Target, NADPH-dependent 7-cyano-7-deazaguanine reductase from Actinomycetota: MSESTPGTITALGREVRGPMDHLEWFPAPEHCTRVRFSSDELSSVCPITGQPDHSSVVIEYEPGQRCIESKSLKLYLWSFRDRPVFAEALAAEIAAEVNRTVEPRGVKVVVTQHVRGGIVTEATAEL

Starting design, an 86-residue minibinder: SNLSEKAREFFIAMFETDIERLLKQGYSLEEVKKILEVVAKMLLEGSKKQEMIDAGLLPDASEEEQKEILFESIEEALEEVVKKNQ

This is the structural model for those sequences.
């Protein structure tokens, strides 16, 4: 039960939520026809070099009956942090999870991988 | 060739990890295969292809030969994961 000194992140908040490998949803509000999320906090590991990759993601979808619950999205994106995964796989996997969770009329995911030296990888997945 | 075999070893290992995670999330084998085939296509159409060639992880060969390596690696990784989970 004891807490350590400043800077400790308690694991209890994350243990209460169960798996962090999926999205949650809520019923789509009337007249909600398009939703767009963006985040600059998508991190993973490069499968080629083993170095950290830092990306941003834009998720855009047309709701049917369900909308993505935004706290679950934050925890879901966090789950990639230590995974060796290409930006292309991130885009495809996130699009598939949105599609499965909220069954939208359409979804587009763009992962923009930031690198030093001016090269930016942009991977787009649409369903 | 040795480079083709090295490439297969790299991709089989990587795809096995992806497959195990996606199956745990509740995707079917067919859904996992479709996701990974999209990933493979995107890798060959983007800047990652040349980076993989330069790193010795993909032979500098025709696009058709490179697709064959990736898709066969997906199939073999699927078979390996299924064997583990019998």
């Amino acid at each position: 039960m004891s807490e350590s000194t400043p800077g400790t992140i308690t694991a209890l908040g994350r243990e209460v939520r169960g798996p962090m490998d999926h999205l949650e949803w809520f019923p789509a509000p009337e007249h909600c026809t398009r939703v767009r999320f963006s985040s600059d906090e998508l991190s993973s590991v490069c499968p080629i070099t083993g170095q950290p990759d830092h990306s941003s993601v834009v998720i855009e979808y047309e709701p049917g009956q369900r909308c993505i619950e935004s706290k679950s999205l934050k925890l879901y994106l966090w789950s990639f942090r230590d995974r060796p995964v290409f930006a292309e796989a991130l885009a495809a996997e996130i699009a598939a999870e949105v599609n499965r969770t909220v069954e939208p009329r359409g979804v587009k995911v763009v992962v923009t991988q930031h690198v030093r030296g001016g090269i930016v990888t942009e991977a787009t997945a649409e369903l | 060739s040795n480079l083709s075999e090295k490439a297969r070893e790299f991709f089989i290992a990587m795809f096995e990890t992806d497959i195990e995670r996606l199956l745990k999330q509740g995707y079917s084998l067919e859904e996992v295969k479709k996701i990974l085939e999209v990933v493979a296509k995107m890798l060959l159409e983007g800047s990652k292809k040349q980076e993989m060639i330069d790193a010795g992880l993909l032979p500098d060969a025709s696009e058709e030969e490179q697709k064959e390596i990736l898709f066969e690696s997906i199939e073999e990784a699927l078979e390996e994961v299924v064997k583990k989970n019998q």

The site spans a target helix bearing Glu88, Ala89, Ala92, Glu93, Ala96, Glu97 and Arg100, neighbouring strands around Gln113 and Thr121, and loops bearing Pro47, Ile48, Arg83 and Phe86. The binder meets it with three helices and two loops.

All structures and outcomes here are computed, and none has been checked by experiment. Each variant is made from the template, the best design so far, and compared with it.

## Variant 1

Is Phe10Leu + Leu43Glu likely to make the binder stickier toward the target?

Result: No, likely far less sticky. In the template, binder Phe10 rests on target Pro47, and binder Leu43 on target Phe86 and Glu88. The variant has no reliable pose. A smaller side chain at 10 and an acid beside Glu88 are both plausible causes.

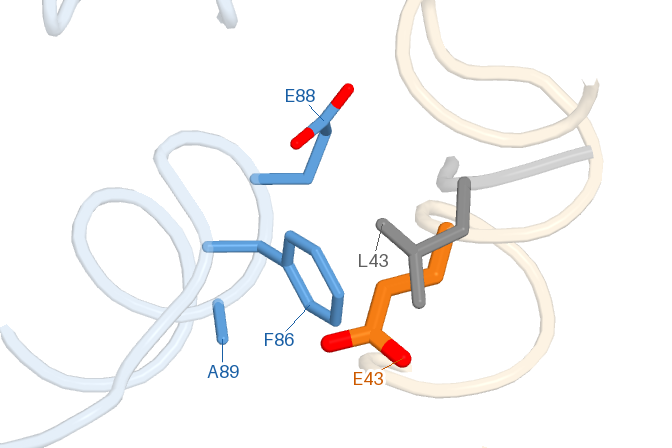
Leu43Glu near target Phe86, Glu88 and Ala89, with the old side chain gray, the new one orange and target residues blue. These views use one predicted model apiece and draw its polar contacts as dashes; the description keeps to bonds found in a majority of the models.

## Variant 2

How does Val39Ile + Ile53Glu compare with the template in predicted affinity?

Result: It falls short. Binder Val39, in helix 2, lies against target Ala89, while binder Ile53, in helix 3, makes no lasting target contact. The new pose is uncertain, so contacts cannot explain the loss.

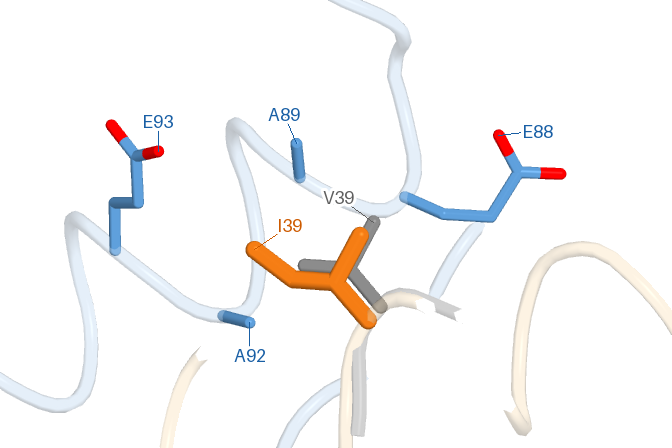
Val39Ile near target Glu88, Ala89, Ala92 and Glu93.

## Variant 3

Can Met42Lys out-bind the template in the model?

Result: No, it ties. Binder Met42, in helix 2, touches target Glu88 and Ala123. Lysine keeps the Glu88 contact and trades Ala123 for a hydrogen bond to the target Thr124 backbone, while binder Asp18 gains a salt bridge with target Arg83. A long, flexible chain seems adequate here, so Met42 simply stays.

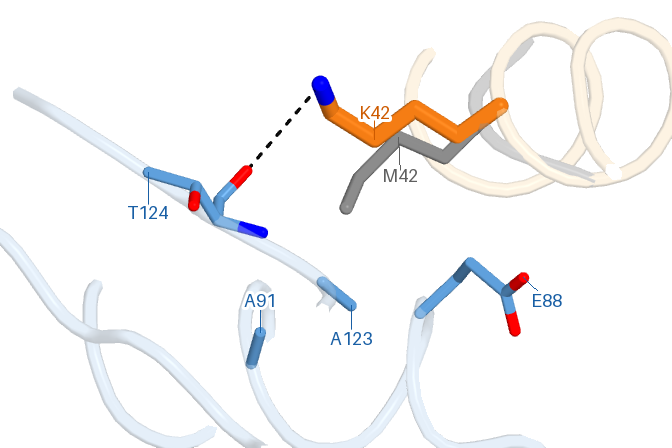
Met42Lys near target Glu88, Ala91, Ala123 and Thr124.

## Variant 4

Does Arg21Ser + Leu43Asn compromise predicted binding?

Result: Yes, severely. Binder Arg21, in helix 1, forms a salt bridge with target Glu93 and lies against target Arg83 despite their like charges. No dependable pose remains. Serine is probably too short for those contacts, and asparagine is a polar substitute for leucine beside target Phe86; either could be responsible.

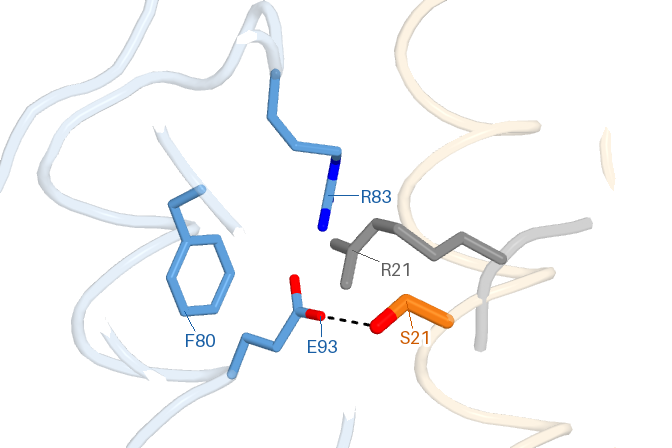
Arg21Ser near target Phe80, Arg83 and Glu93.

## Variant 5

Would Gly26Phe + Ser47Arg be expected to bind better or worse than the template?

Result: Far worse. Binder Gly26, in a loop, only grazes target Arg100, as binder Ser47 in helix 3 does target Thr121. The model cannot place the variant with confidence. Both changes add bulk, and losing glycine may also strain the loop.

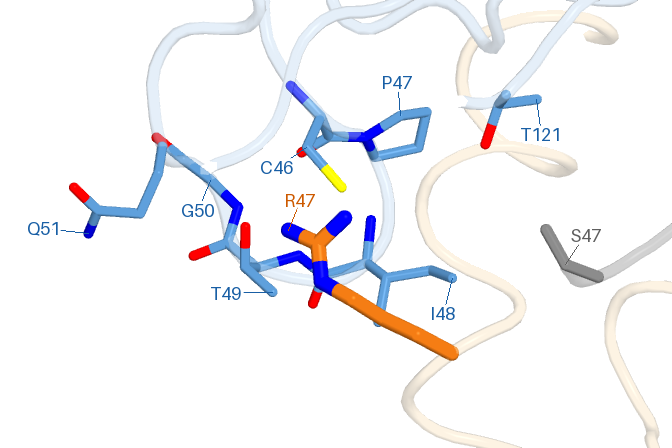
Ser47Arg, laid onto the template's pose, near target Pro47, Ile48, Thr49, Gln51 and Thr121.

## Variant 6

Is the predicted effect of Phe10Ala + Tyr27Lys on affinity enhancing, neutral or detrimental?

Result: Strongly detrimental. Binder Tyr27, in the loop after helix 1, lies across target Ala96 and Arg100 and hydrogen-bonds to the side chain and backbone of target Glu97. The variant removes this ring and the one covering target Pro47, and its pose is unreliable. The two effects cannot be separated here.

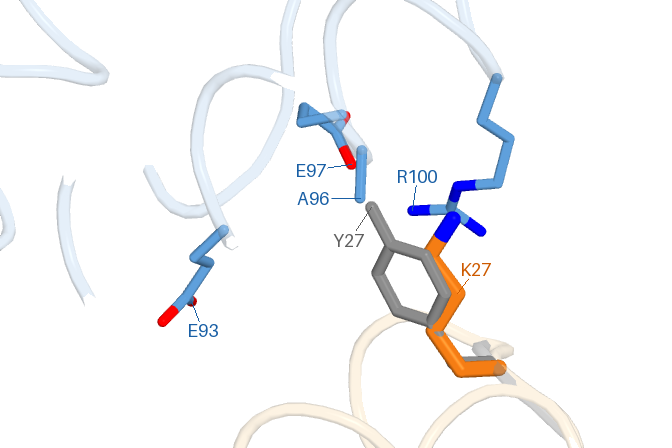
Tyr27Lys, laid onto the template's pose, near target Glu93, Ala96, Glu97 and Arg100.

## Variant 7

Is Leu43Ile + Lys48Asn likely to make the binder stickier?

Result: No, likely much less sticky. Binder Lys48, in helix 3, touches target Phe86, pairs with Glu88 and hydrogen-bonds to Gln113. No trustworthy pose emerges. Asparagine lacks lysine's reach and charge, and isoleucine, branching nearer the backbone, may fit Phe86 less well than leucine.

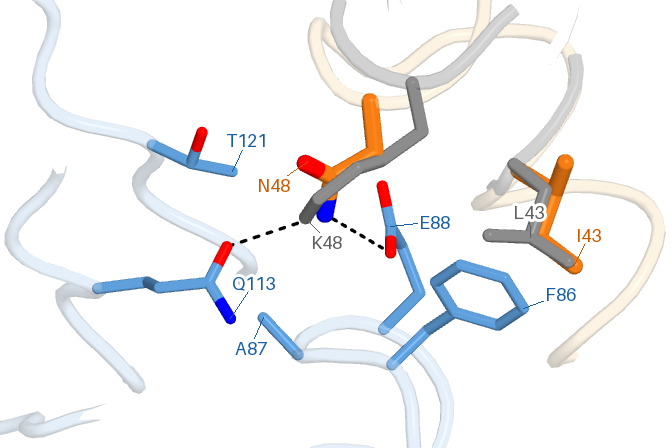
Leu43Ile + Lys48Asn near target Phe86, Ala87, Glu88, Gln113 and Thr121.

## Variant 8

How does the modelled affinity of Tyr27Ala + Glu51Gly compare with the template's?

Result: It is lower. Binder Ala27 loses tyrosine's steady contacts, and Gly51 in helix 3 only brushes target Ile48, against which glutamate packs. Binder Val39 picks up target Glu88, apparently too little to offset the two truncations.

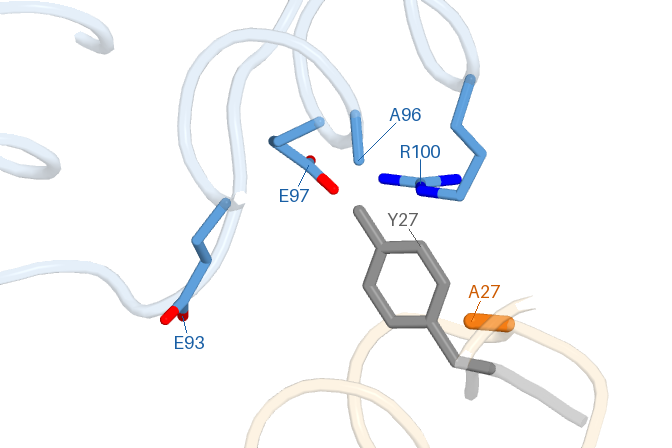
Tyr27Ala near target Glu93, Ala96, Glu97 and Arg100.

## Variant 9

Can Leu43Val + Lys48Arg be expected to out-bind the template?

Result: No, it falls short. Both binder positions normally engage target Phe86 and Glu88, but the variant's placement is uncertain. Valine shortens the hydrophobic side chain, and arginine keeps the charge in a bulkier group, so this patch may be sensitive to shape.

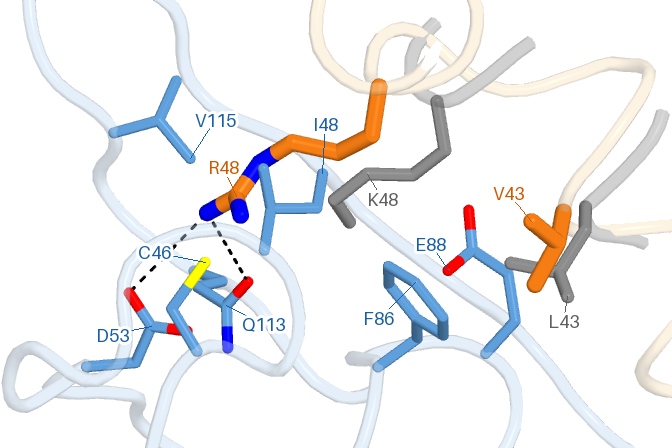
Leu43Val + Lys48Arg near target Ile48, Asp53, Phe86, Glu88, Gln113 and Val115.

## Variant 10

Does Glu51Gly alone compromise binding in the model?

Result: Yes, it does. Glycine has no side chain to lay against target Ile48 and tends to loosen helices; either may explain the loss and the ill-defined pose. This change could therefore account for much of the decline in variant 8.

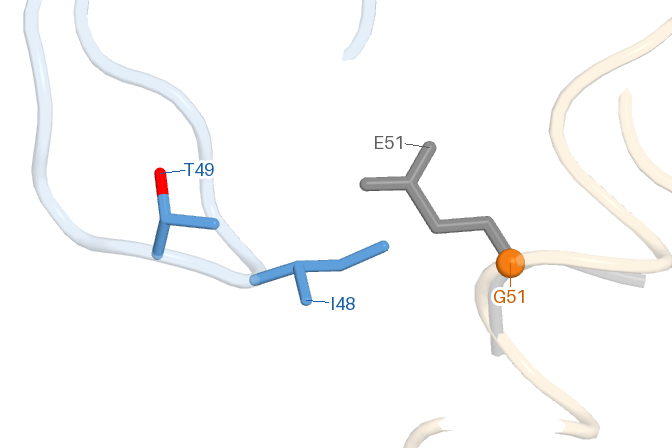
Glu51Gly near target Ile48 and Thr49.

## Variant 11

Would Arg21Met + Tyr27Lys be predicted to bind better or worse than the template?

Result: Neither; about the same. Binder Met21 gives up the Glu93 salt bridge but nestles against target Tyr76, Phe80 and Arg83, with no charge repulsion. Binder Lys27 keeps target Ala96 and pairs with Glu97, though it sits near the positive Arg100. New salt bridges join binder Asp18 to target Arg83 and binder Lys24 to target Asp21.

The template stays. Since Lys27 is tolerated in this pairing, suspicion in variant 6 shifts toward Phe10Ala.

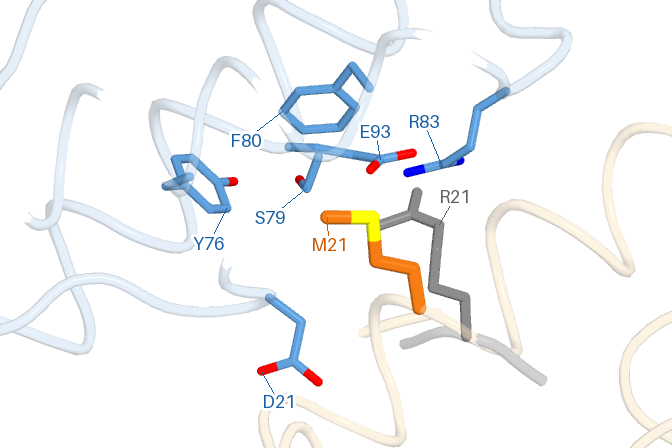
Arg21Met near target Asp21, Tyr76, Ser79, Phe80, Arg83 and Glu93.

## Variant 12

Is Tyr27Gln + Leu43His enhancing, neutral or detrimental for computed affinity?

Result: Detrimental. Binder Gln27 scarcely reaches target Ala96. Binder His43 keeps target Phe86 and Glu88 and hydrogen-bonds to the latter, but binder Lys48 loses its Glu88 salt bridge and binder Ile35 leaves target Ala96. These losses seem to outweigh the gains, which include Lys48 touching target Ile48.

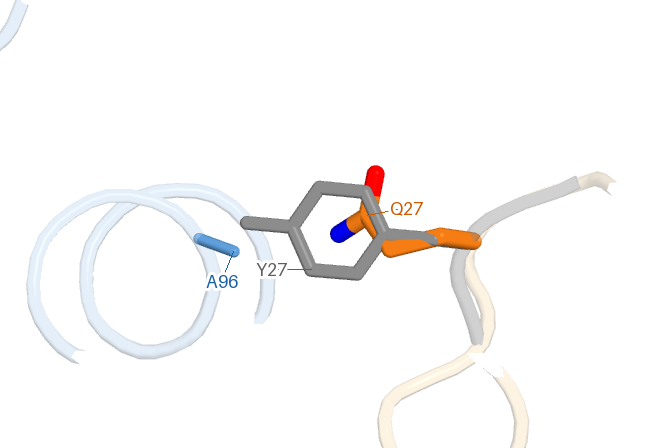
Tyr27Gln near target Ala96, with the old binder laid onto the new pose.

## Variant 13

Is Gln25Phe + Met42Tyr likely to give a stickier binder?

Result: No, likely a far less sticky one. Binder Gln25, at the end of helix 1, touches target Asp21 and hydrogen-bonds to its backbone, while its own backbone bonds to target Arg100. The variant finds no convincing pose. Phenylalanine cannot make the side-chain bond, and tyrosine may be too bulky beside target Glu88 and Ala123.

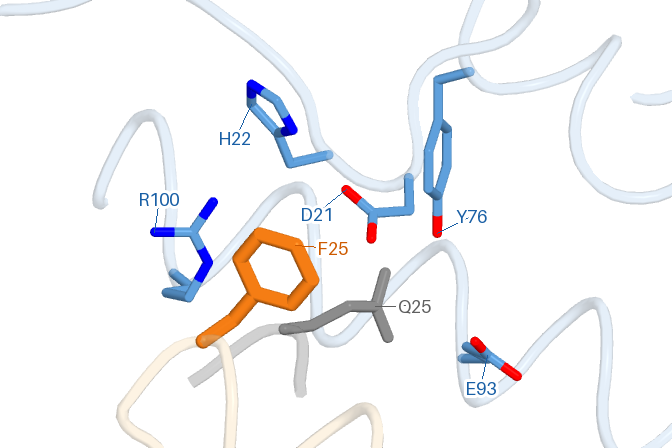
Gln25Phe near target Asp21, His22, Tyr76, Glu93 and Arg100.

## Variant 14

How does Asp18Ser + Val38Leu compare with the template in predicted affinity?

Result: It outperforms the template and replaces it. Binder Asp18 and Val38 hardly touch target Pro84 and Ala92, respectively. Now Ser18 hydrogen-bonds to target Glu93, which an aspartate would tend to repel, and the longer Leu38 packs against Ala92. Binder Arg21 exchanges its Glu93 salt bridge for contacts with target Ser79 and Phe80. Either change, or both, may bring the gain.

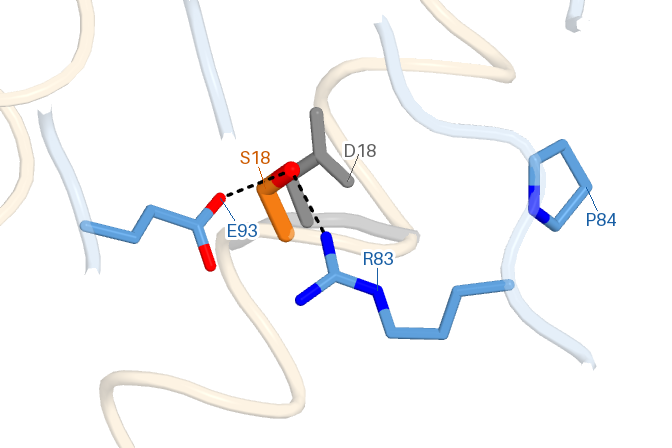
Asp18Ser near target Arg83, Pro84 and Glu93.

## Variant 15

Can Val39Ile out-bind the new template in the model?

Result: No, it ties, and Val39 stays. Binder Ile39 adds target Ala92 to the Ala89 contact, while binder Met14 slips off target Pro47. This points to Ile53Glu as the trouble in variant 2, although the template has since changed.

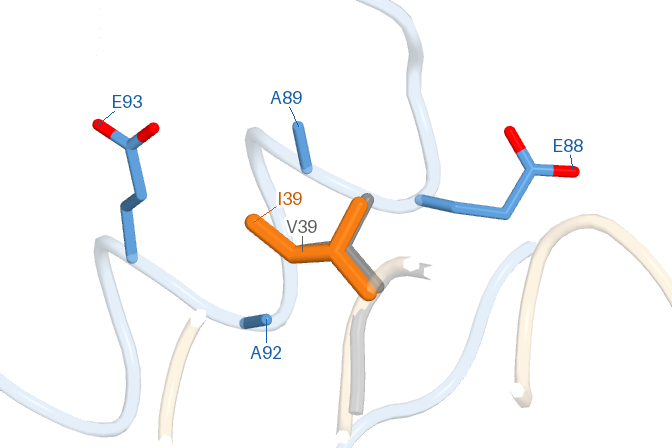
Val39Ile near target Glu88, Ala89, Ala92 and Glu93.

## Variant 16

Does Val39Thr + Ser47Asn compromise predicted binding?

Result: No, it strengthens it, and both changes are carried forward. Binder Thr39, shaped like valine, stays on target Ala89, and binder Asn47 keeps the hydrogen bond to target Thr121 that serine makes in this template. The new contacts lie elsewhere: binder Ile35 reaches target Ala92 and Glu93, and binder Met42 reaches target Thr124. Helix 2 may be settling more closely, but neither change can be singled out.

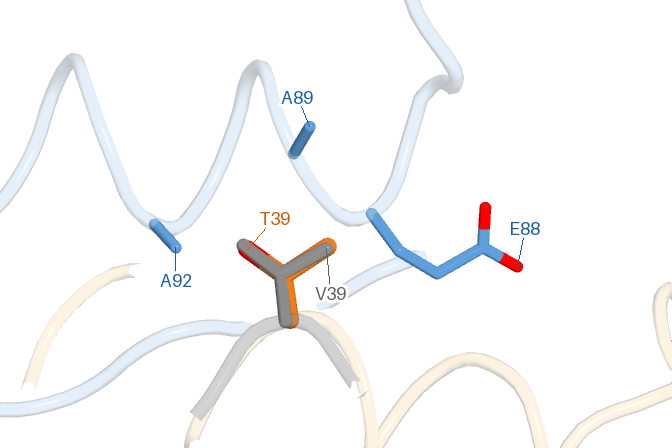
Val39Thr near target Glu88, Ala89 and Ala92.

## Variant 17

Would Met52Leu be expected to bind better or worse than the template?

Result: Better, and it becomes the template. Binder Met52, in helix 3, now touches only target Phe86, whereas leucine spans both Ile48 and Phe86. Its branched end probably suits the space between these hydrophobic residues. Binder Met42 also gains target Ala125, and the improvement comes even though binder Lys48 loses its Glu88 salt bridge and binder Ser18 a hydrogen bond to target Arg83.

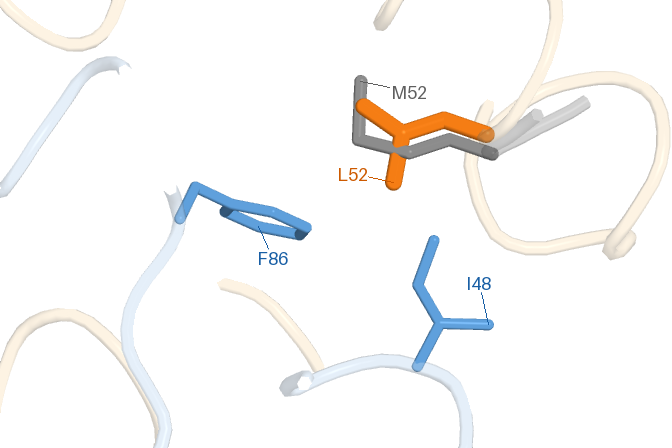
Met52Leu near target Ile48 and Phe86.

## Variant 18

Is the modelled effect of Tyr27Val on affinity enhancing, neutral or detrimental?

Result: Strongly detrimental. Binder Val27 still touches target Arg100 but loses Ala96 and the hydrogen bonds to Glu97 and Arg100. Despite gains elsewhere, binder Leu38 also leaves target Ala92, and binder Met42 leaves Ala123 and Thr124. Position 27 seems to need a side chain that engages both Ala96 and Glu97, as tyrosine and lysine do.

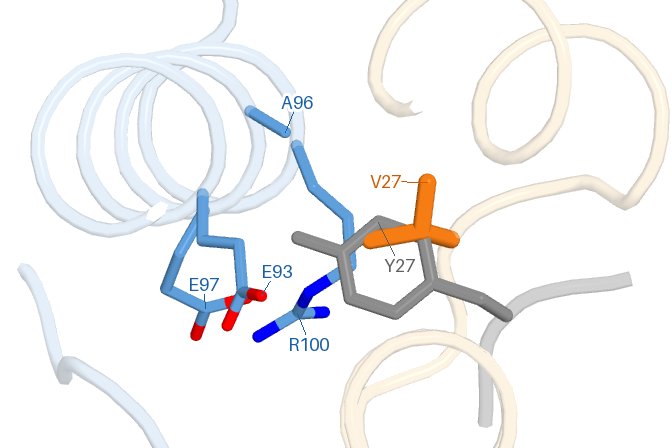
Tyr27Val near target Glu93, Ala96, Glu97 and Arg100.

## Variant 19

Is Phe10His + Ser18Arg likely to make the binder stickier?

Result: No, likely far less sticky. Binder Phe10 covers target Pro47 and Phe86 in this template, while the more polar histidine holds neither. Binder Arg18 improves on serine's faint contact, touching target Ala89 and pairing with Glu93, though binder Ile35 loses Glu93. The missing phenylalanine is the likelier cause, but it is not tested alone.

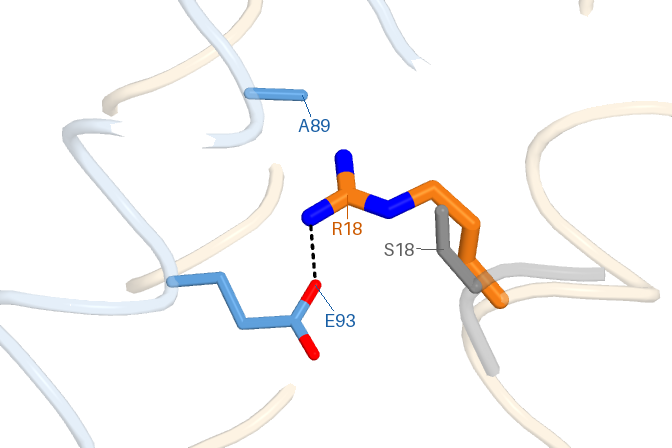
Ser18Arg near target Ala89 and Glu93.

## What this target wants

The best design is variant 17, which carries Asp18Ser + Val38Leu + Val39Thr + Ser47Asn + Met52Leu. It has a confidently modelled interface and is predicted to bind far better than the start.

Final design: SNLSEKAREFFIAMFETSIERLLKQGYSLEEVKKILELTAKMLLEGNKKQELIDAGLLPDASEEEQKEILFESIEEALEEVVKKNQ

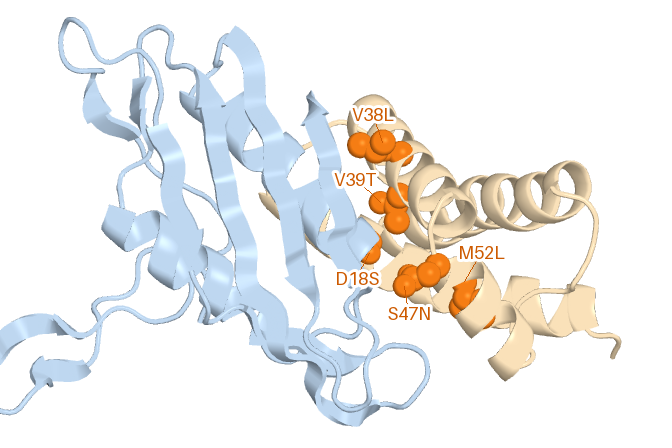
The final complex, target pale blue and binder pale orange, with side chains that differ from the start as orange spheres.

The predictions favor hydrophobic cover for target Pro47, Ile48 and Phe86, supplied by binder Phe10, Met14, Leu43, Leu52 and Leu57. Leucine at 52 is the one gain traced to a single change. Every variant replacing Phe10 or Leu43 fares worse, though always with a second change. Nearby, binder Lys48 reaches target Glu88 and Gln113, and Asn47 offers a modest polar group to Thr121.

Along the target helix, the predictions favor binder Ile35 and Leu38 against Ala92, a compact residue such as Thr39 against Ala89, and a small polar Ser18 near Glu93. Binder positions 21 and 42 appear to suit long, flexible chains, charged or not. Binder Tyr27 and Gln25 hold the end of the site around target Glu97, Arg100 and Asp21.

The clearest things to avoid are valine at binder position 27 and glycine at 51. Paired changes also warn against shortening 21 or 48, adding bulk at 25, 26, 42 or 47, and putting an acid at 43 or 53.